Designing a minibinder against an AraC family regulator

How can a small helical protein hold on to a surface that mixes oily side chains with charged ones? Burying nonpolar atoms is favorable, but burying a charge is costly unless it finds a partner. That is the problem posed by this site on an AraC family transcriptional regulator from a Bacteroidota bacterium. All structures and outcomes here are computer predictions, not measurements.

The target sequence is: MNYSMNEYKTIYLQDMLCNCCKRLLQMLLKEDNIEYIKVDMGTIVFSLDVDNETINTFLKKNKFKQIEDKNKIIVEQIKIAVIELVHYANNNNSIIRNSDYLMEKIGKSYQQLSNIFSEHEDQTLEKFIIAHKIEKSKRLLIQNELTLSEIAFQMGYSSVQYLSNQFKKTTGQTVSEFKKMENPNIKALDEI

The starting binder, with 87 residues and three helices, is: GDDDDDDFISQIRRKAFNVYDFAEQMEGSDNINLLEQAIKKLKEAIKFLEKQIDKSDNKELLEKIIRLLKYQLKEVEERLEEVKEEQ

This is the structural model for those sequences.
Amino acid sequence: MNYSMNEYKTIYLQDMLCNCCKRLLQMLLKEDNIEYIKVDMGTIVFSLDVDNETINTFLKKNKFKQIEDKNKIIVEQIKIAVIELVHYANNNNSIIRNSDYLMEKIGKSYQQLSNIFSEHEDQTLEKFIIAHKIEKSKRLLIQNELTLSEIAFQMGYSSVQYLSNQFKKTTGQTVSEFKKMENPNIKALDEI
Amino acid sequence: GDDDDDDFISQIRRKAFNVYDFAEQMEGSDNINLLEQAIKKLKEAIKFLEKQIDKSDNKELLEKIIRLLKYQLKEVEERLEEVKEEQ
């Protein structure tokens, strides 16, 4: 078996879970003529040819903080995977159970992921996933292209009533109240 | 010290990115009110950052963040004009 994973290193950055962050990283890396394999939300993948001093100088110059703790990296991977599944699912209507996706993506049992998440975050993994689904529901409501029933189905809720109950429980507002707001409260993805 | 300035820059960066994300989400809307709110937030964030450049050792980083906010501002302003023409 050939283990070519030694040819890459992945850097996880604190507080960089946004599309703007990806664009900023790309601009900065290009300006410094630092080659990279991939830049994505909260991550940079380098070839092993790029030495650690170059990477560390880049991070310090631009005031980025690398996540180095093994368990905090797993938490960041969980957050990235949930955001991908809920907000940016380009797969066919990600009907895959959240637990199955997370286990497949990260390679740990759901119980392990849940335990690690709870030890490092002020909420459970399940509450975090629900918060993201409700935040996506807000965004879909603003776009006003889907019925509430279609939003419930897309978010994996068994009914409109279940979505409505969780929406009120999570936001403190009914769906109707939210839709009437002049200044809707939309959270950034790294605020959840 | 350097640590205090790093924390301040990180907080400013996070707040600017939150405004960018808000505006990006509103760009998908055809609601003039929401588009105008996004424009207002972007302009306020840009103005705030421009004042911080004069006081900061991190001028180049803040200039790039401002450039990203201005790009998003242009996108939302173009979307607003598009929506107004449709109405």

Each step mutates the best design so far and is judged against it. Mutations are always in the binder, and when several come together they share the outcome.

Problem: What happens if Asp21 goes to Glu and Met26 to Trp in helix 1, with Ser29 to Trp in the following loop?

Solution: The set is predicted to be deleterious and is dropped. Glu21 keeps the salt bridge to the target's Arg139 and reaches its Leu189. Trp26 adds the target's Gln143 to an existing contact with Ile142, while Trp29 trades a faint touch on Ile142 for Gln143 and Glu145. These added contacts do not explain the loss.

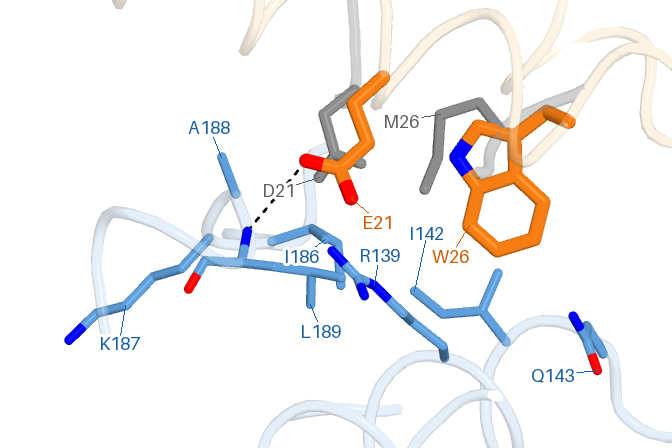
Asp21 to Glu and Met26 to Trp near the target's Arg139, Ile142 and Gln143, with old side chains gray, new ones orange and target residues blue. The close-ups each come from a single predicted structure, whose polar contacts are dashed; the discussion ignores those that don't recur across predictions.

Problem: How does the binder fare with Arg13 to Tyr, Gln37 to Leu and Asn58 to Trp?

Solution: The modelled interaction gets weaker, so the starting design stays. In helix 1, Tyr13 remains against the target's Phe64, adds Leu24, and moves its backbone hydrogen bond from Lys63 to Asn62. Trp58, in a loop, meets the target's Lys63 as Asn did. In helix 2, Leu37 cannot make the hydrogen bonds that Gln made to the target's Glu182 backbone and Asn183, which may contribute.

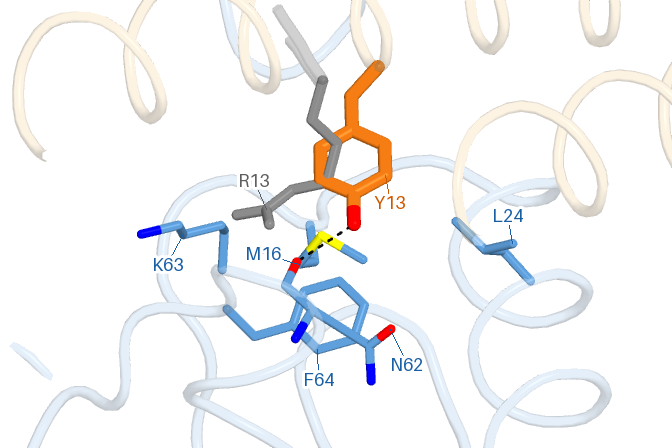
Arg13 to Tyr beside the target's Leu24, Asn62, Lys63 and Phe64.

Problem: Does Ile9 to Val, in helix 1, make a difference?

Solution: It is predicted to be neutral and is not kept. Ile9 only grazes the target's Lys63, and Val, a carbon smaller, makes no lasting contact. There seems to be little to lose here.

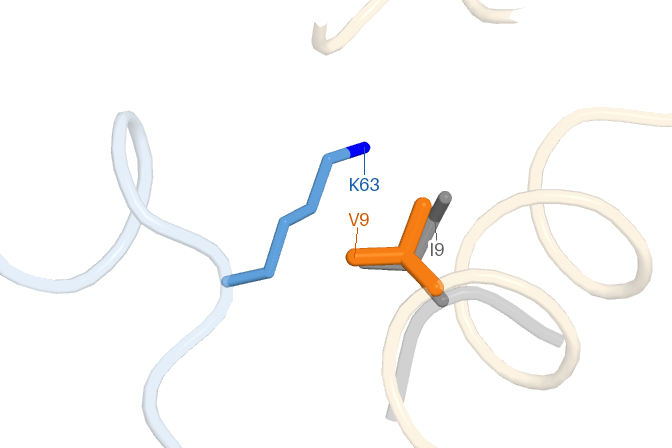
Ile9 to Val near the target's Lys63.

Problem: What about Phe17 to Tyr with Tyr20 to Trp, both in helix 1?

Solution: This design is expected to be a weaker binder and is set aside. Phe17 nestles among the target's Met16, Cys18, Cys20, Cys21 and Leu24, but Tyr loses Met16 and Cys20. Trp20 keeps its contact with the target's Cys20 and adds Arg23. A plausible cause is that the hydroxyl of Tyr17 suits this sulfur-rich, nonpolar patch poorly.

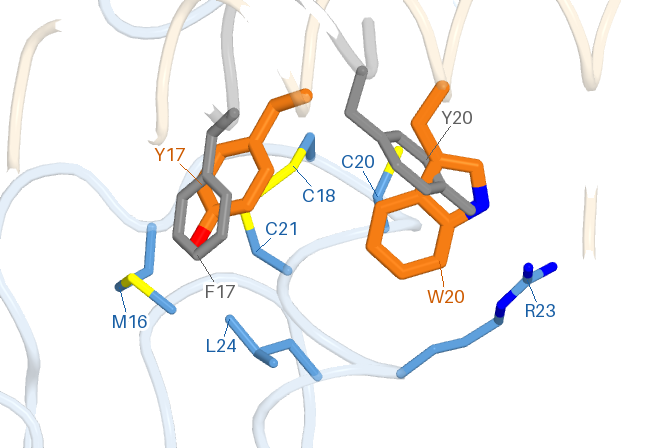
Phe17 to Tyr and Tyr20 to Trp among the target's Met16, Cys18, Cys20, Cys21, Arg23 and Leu24.

Problem: What follows from Phe17 to Pro and Gln25 to Asn in helix 1, plus Arg67 to Phe in helix 3?

Solution: The combination is predicted to be severely damaging and is discarded. Pro17 retains only the target's Cys20 and Cys21, Asn25 draws back from its Arg139, and Phe67 loses a faint contact with its Met27. The binder settles in a different position. Proline both removes the aromatic ring and tends to disrupt helices, making it the likeliest culprit.

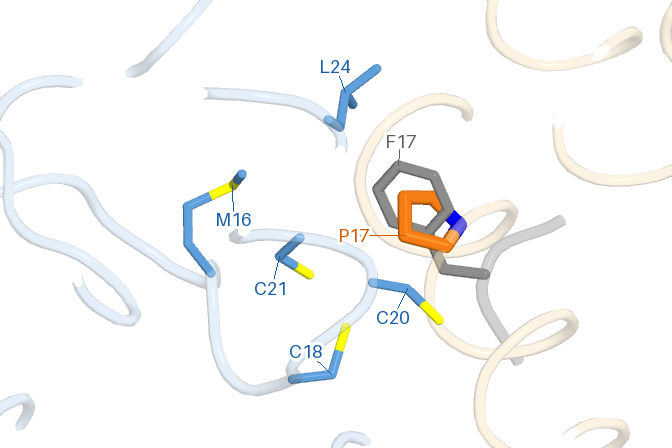
Phe17 to Pro beside the target's Met16, Cys18, Cys20, Cys21 and Leu24.

Problem: What is the effect of Asp7 to Gln and Asp21 to Met in helix 1, with Lys64 to Tyr in helix 3?

Solution: Predicted binding weakens, and none is kept. Salt bridges to the target disappear at each position: Asp7 with Lys65, Asp21 with Arg139, and Lys64 with Glu31. Met21 touches the target's Leu189 instead, and Tyr64 stays against its Leu28 and Glu31 but loses Met27. We cannot tell which loss matters.

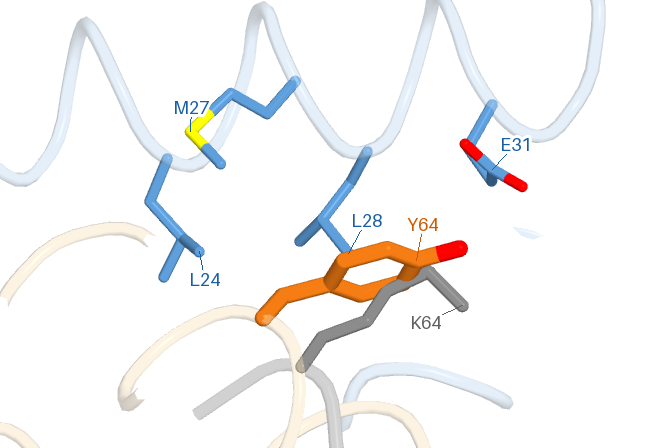
Lys64 to Tyr near the target's Met27, Leu28 and Glu31.

Problem: How do Gln37 to Leu and Ile53 to Lys, both in helix 2, turn out?

Solution: The pair is predicted to be deleterious, leaving the starting design in place. Leu37 again gives up the hydrogen bonds to the target's Glu182 and Asn183, and merely brushes that loop. This suggests a polar side chain suits it better. Position 53 stays clear of the target, though Lys there could affect the binder's own fold.

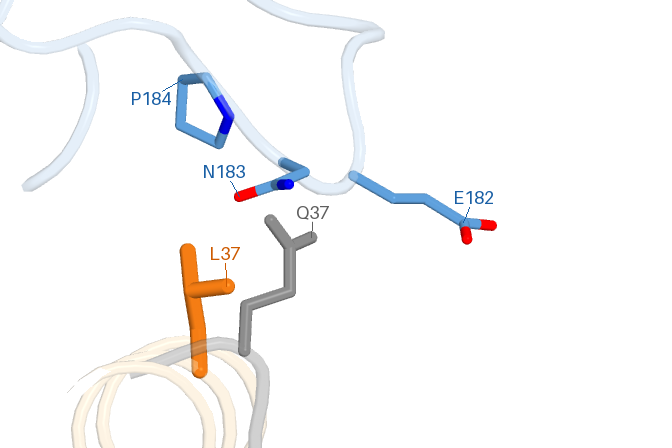
Gln37 to Leu beside the target's Glu182, Asn183 and Pro184.

Problem: What does Tyr71 to Glu do in helix 3?

Solution: It is predicted to be beneficial and joins the best design so far. Tyr71 hardly reaches the target's Arg23, whereas Glu forms a salt bridge with it, and the binder's Leu68 now rests against that arginine too. This mutation comes alone, so it earns the credit, probably by giving a positive charge a partner.

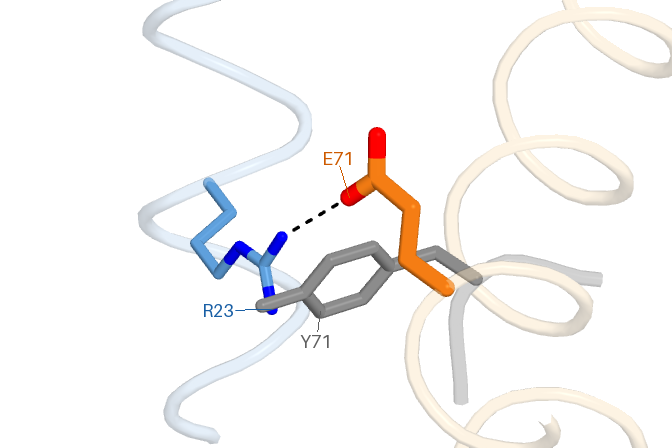
Tyr71 to Glu beside the target's Arg23.

Problem: What comes of Asp6 to Gly and Glu24 to Leu in helix 1, with Leu68 to Phe in helix 3?

Solution: The modelled interaction gets weaker, and the set is dropped. Gly6 loses the salt bridge to the target's Lys63. The binder's Leu24 meets the target's Arg23, where Glu had skimmed Asn19. Phe68 touches the target's Arg23, Leu24 and Met27 as Leu did, yet the binder moves and loses contacts with Arg139 and Ile142. The missing charge pair or the bulkier ring could be responsible.

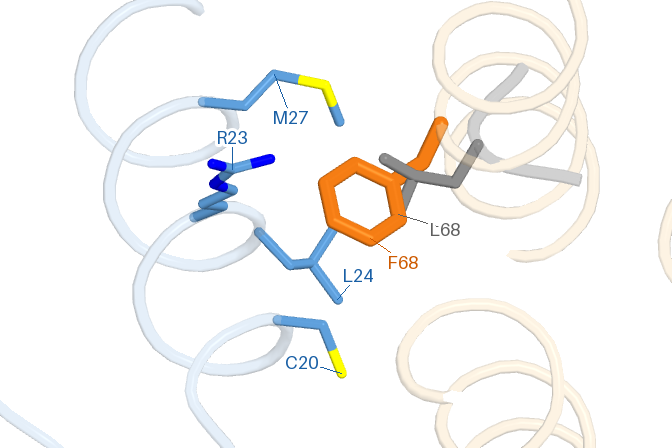
Leu68 to Phe against the target's Arg23, Leu24 and Met27.

Problem: Suppose Asp21 goes to Trp and Gln25 to Glu in helix 1, and Leu61 to Tyr in helix 3. What then?

Solution: A much weaker binder is expected, and it is discarded. Trp21 spreads over the target's Arg139, Ala188 and Leu189, while Glu25 takes over the salt bridge to Arg139. Tyr61 keeps the target's Leu24 and adds Asn62. Elsewhere, contacts with the target's Ile142, Glu182 and Lys63 vanish, perhaps because the larger rings keep the binder from seating fully.

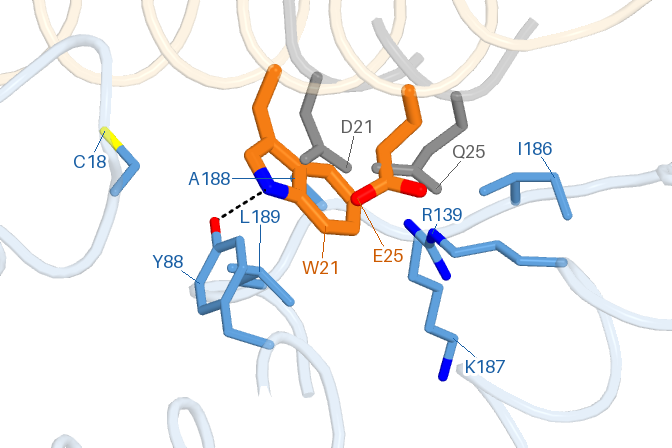
Asp21 to Trp and Gln25 to Glu near the target's Arg139, Ala188 and Leu189.

Problem: What results from Arg14 to Phe in helix 1, with Lys64 to Asn and Leu68 to Tyr in helix 3?

Solution: These are predicted to be damaging and are not carried forward. Phe14 lies against the target's Asp15 and Asp190 but cannot form the salt bridges that Arg did. Asn64 loses the target's Met27 and Glu31, Tyr68 keeps only Met27, and the binder is displaced. Both charge pairing and nonpolar fit appear to suffer.

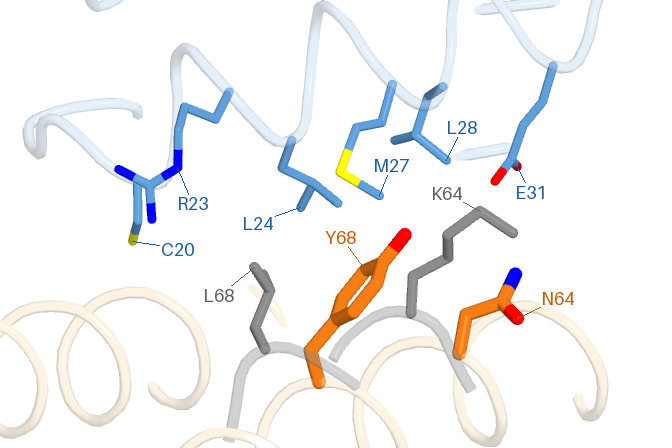
Leu68 to Tyr and Lys64 to Asn near the target's Arg23, Leu24, Met27 and Glu31.

Problem: How about Asp4 to Glu and Val19 to Ala in helix 1, with Lys64 to Thr in helix 3?

Solution: The trio is predicted to be advantageous, and all are carried forward. Positions 4 and 19 make no lasting target contact before or after. Thr64 keeps the target's Met27, adds its Leu24 and Leu28, and hydrogen bonds to its Glu31, whose salt bridge passes to the binder's Arg67. With a methyl and a hydroxyl, threonine may fit this mixed surface better than Tyr or Asn, though its effect is not isolated.

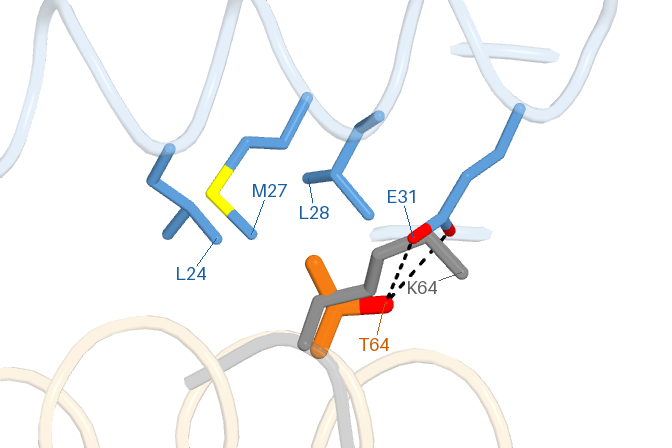
Lys64 to Thr among the target's Leu24, Met27, Leu28 and Glu31.

Problem: What happens with Arg14 to Ala, Lys41 to Tyr and Leu68 to Met, one in each helix?

Solution: Modelled binding weakens, so the best design so far stands. Ala14 loses the contact Arg made with the target's Glu191, and Tyr41 only grazes its Pro184. Met68 keeps the target's Arg23, Leu24 and Met27 but loses Cys20. Removing a positive charge from an acidic neighborhood may hurt, as may replacing branched leucine with flexible methionine.

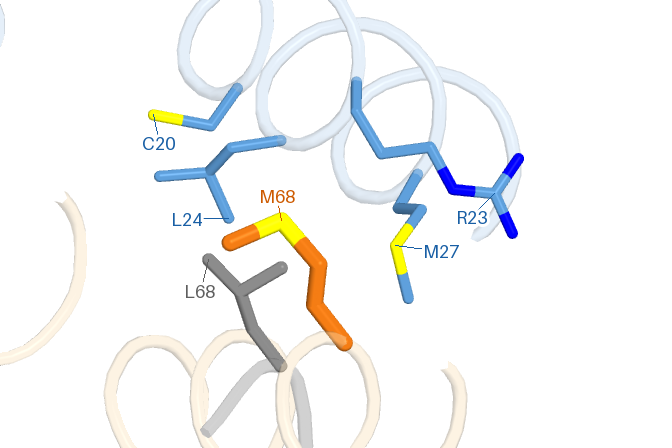
Leu68 to Met near the target's Cys20, Arg23, Leu24 and Met27.

Problem: How does helix 3 respond to Leu68 to Trp and Glu71 to Asp?

Solution: The pair is predicted to be strongly deleterious and is dropped. Trp68 keeps the target's Cys20 and Met27 but loses Arg23 and Leu24. Asp71 retains the negative charge, yet the salt bridge to the target's Arg23 is gone. Asp may be too short, or the large ring may hold the helix away.

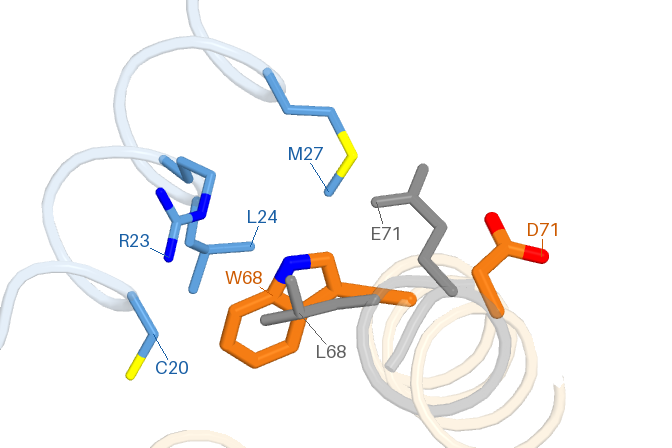
Leu68 to Trp and Glu71 to Asp near the target's Cys20, Arg23, Leu24 and Met27.

Problem: What is the result of Phe22 to Ser in helix 1, with Leu61 to Glu and Leu68 to Ala in helix 3?

Solution: The design is expected to be a far weaker binder and is discarded. No reliable bound arrangement emerges, so new contacts cannot be read. Beforehand, Leu61 meets the target's Leu28 and Asn62, Leu68 covers its Cys20, Arg23, Leu24 and Met27, and Phe22 has no lasting contact. Removing so much nonpolar surface could undermine the interface, the binder's fold, or both.

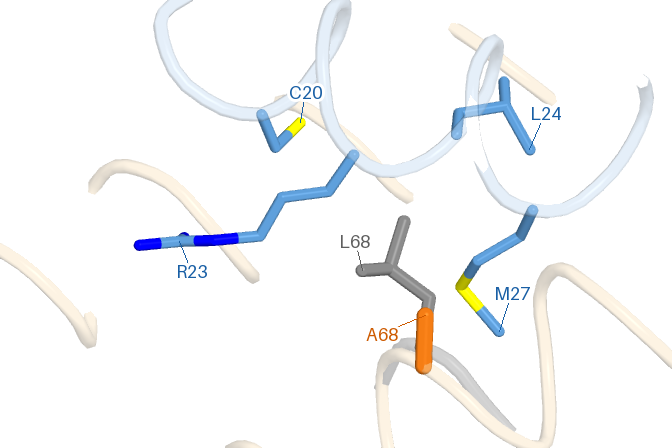
Leu68 to Ala near the target's Cys20, Arg23, Leu24 and Met27.

Problem: What do Asp21 to Thr and Gln25 to Val do in helix 1?

Solution: The modelled interaction gets stronger, and both are kept. Thr21 gives up the salt bridge to the target's Arg139 and rests on Ala188. Where Gln25 only skimmed the target's Arg139 and Gln143, Val fits against Arg139, Ile142 and Ile186, and the binder's Met26 also reaches Ile186. Compact side chains may allow closer nonpolar packing that outweighs the lost charge pair.

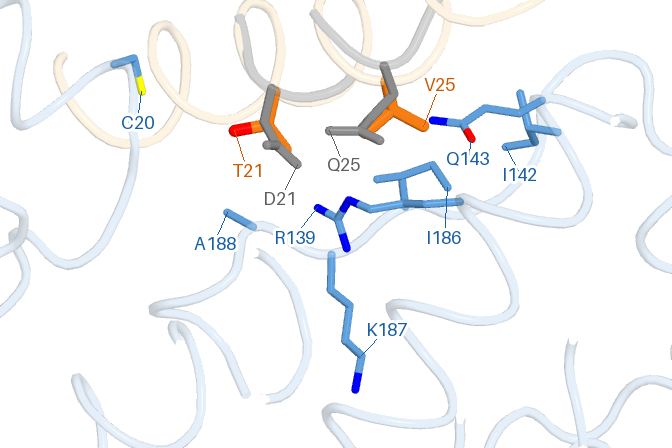
Gln25 to Val and Asp21 to Thr near the target's Arg139, Ile142, Ile186 and Ala188.

This design is the best overall, predicted to bind far more strongly than the start and with a confidently modelled interface. It carries Asp4 to Glu, Val19 to Ala, Asp21 to Thr, Gln25 to Val, Lys64 to Thr and Tyr71 to Glu.

Its sequence is: GDDEDDDFISQIRRKAFNAYTFAEVMEGSDNINLLEQAIKKLKEAIKFLEKQIDKSDNKELLETIIRLLKEQLKEVEERLEEVKEEQ

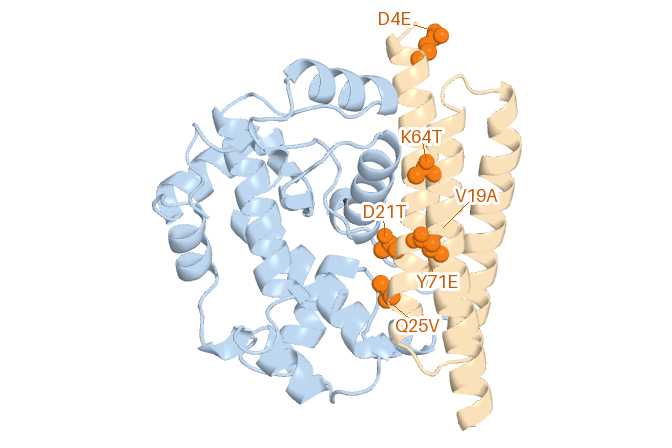
The whole final complex, with the target pale blue, the binder pale orange and side chains that differ from the start as orange spheres.

What does this target want? The predictions favor closely fitted nonpolar side chains on helices 1 and 3. The binder's Phe17 and Leu68 cover the patch around the target's Cys20 and Leu24, and every design replacing either fares worse, although always alongside other mutations. Compact Thr21 and Val25, with Met26, suit the surface formed by the target's Ile142, Ile186 and Ala188. The binder's Thr64 suits the border between the target's Leu28 and Glu31.

Around these patches, the predictions favor charged partners. The clearest case is the binder's Glu71 with the target's Arg23. The binder's Asp6, Arg14 and Arg67 also pair with the target's Lys63, Asp190 and Glu191, and Glu31, respectively. The predictions discourage proline at binder position 17, leucine at 37, and aromatic rings at 21, 64 or 68. More bulk does not ensure a better fit, and a salt bridge can be worth trading for closer packing.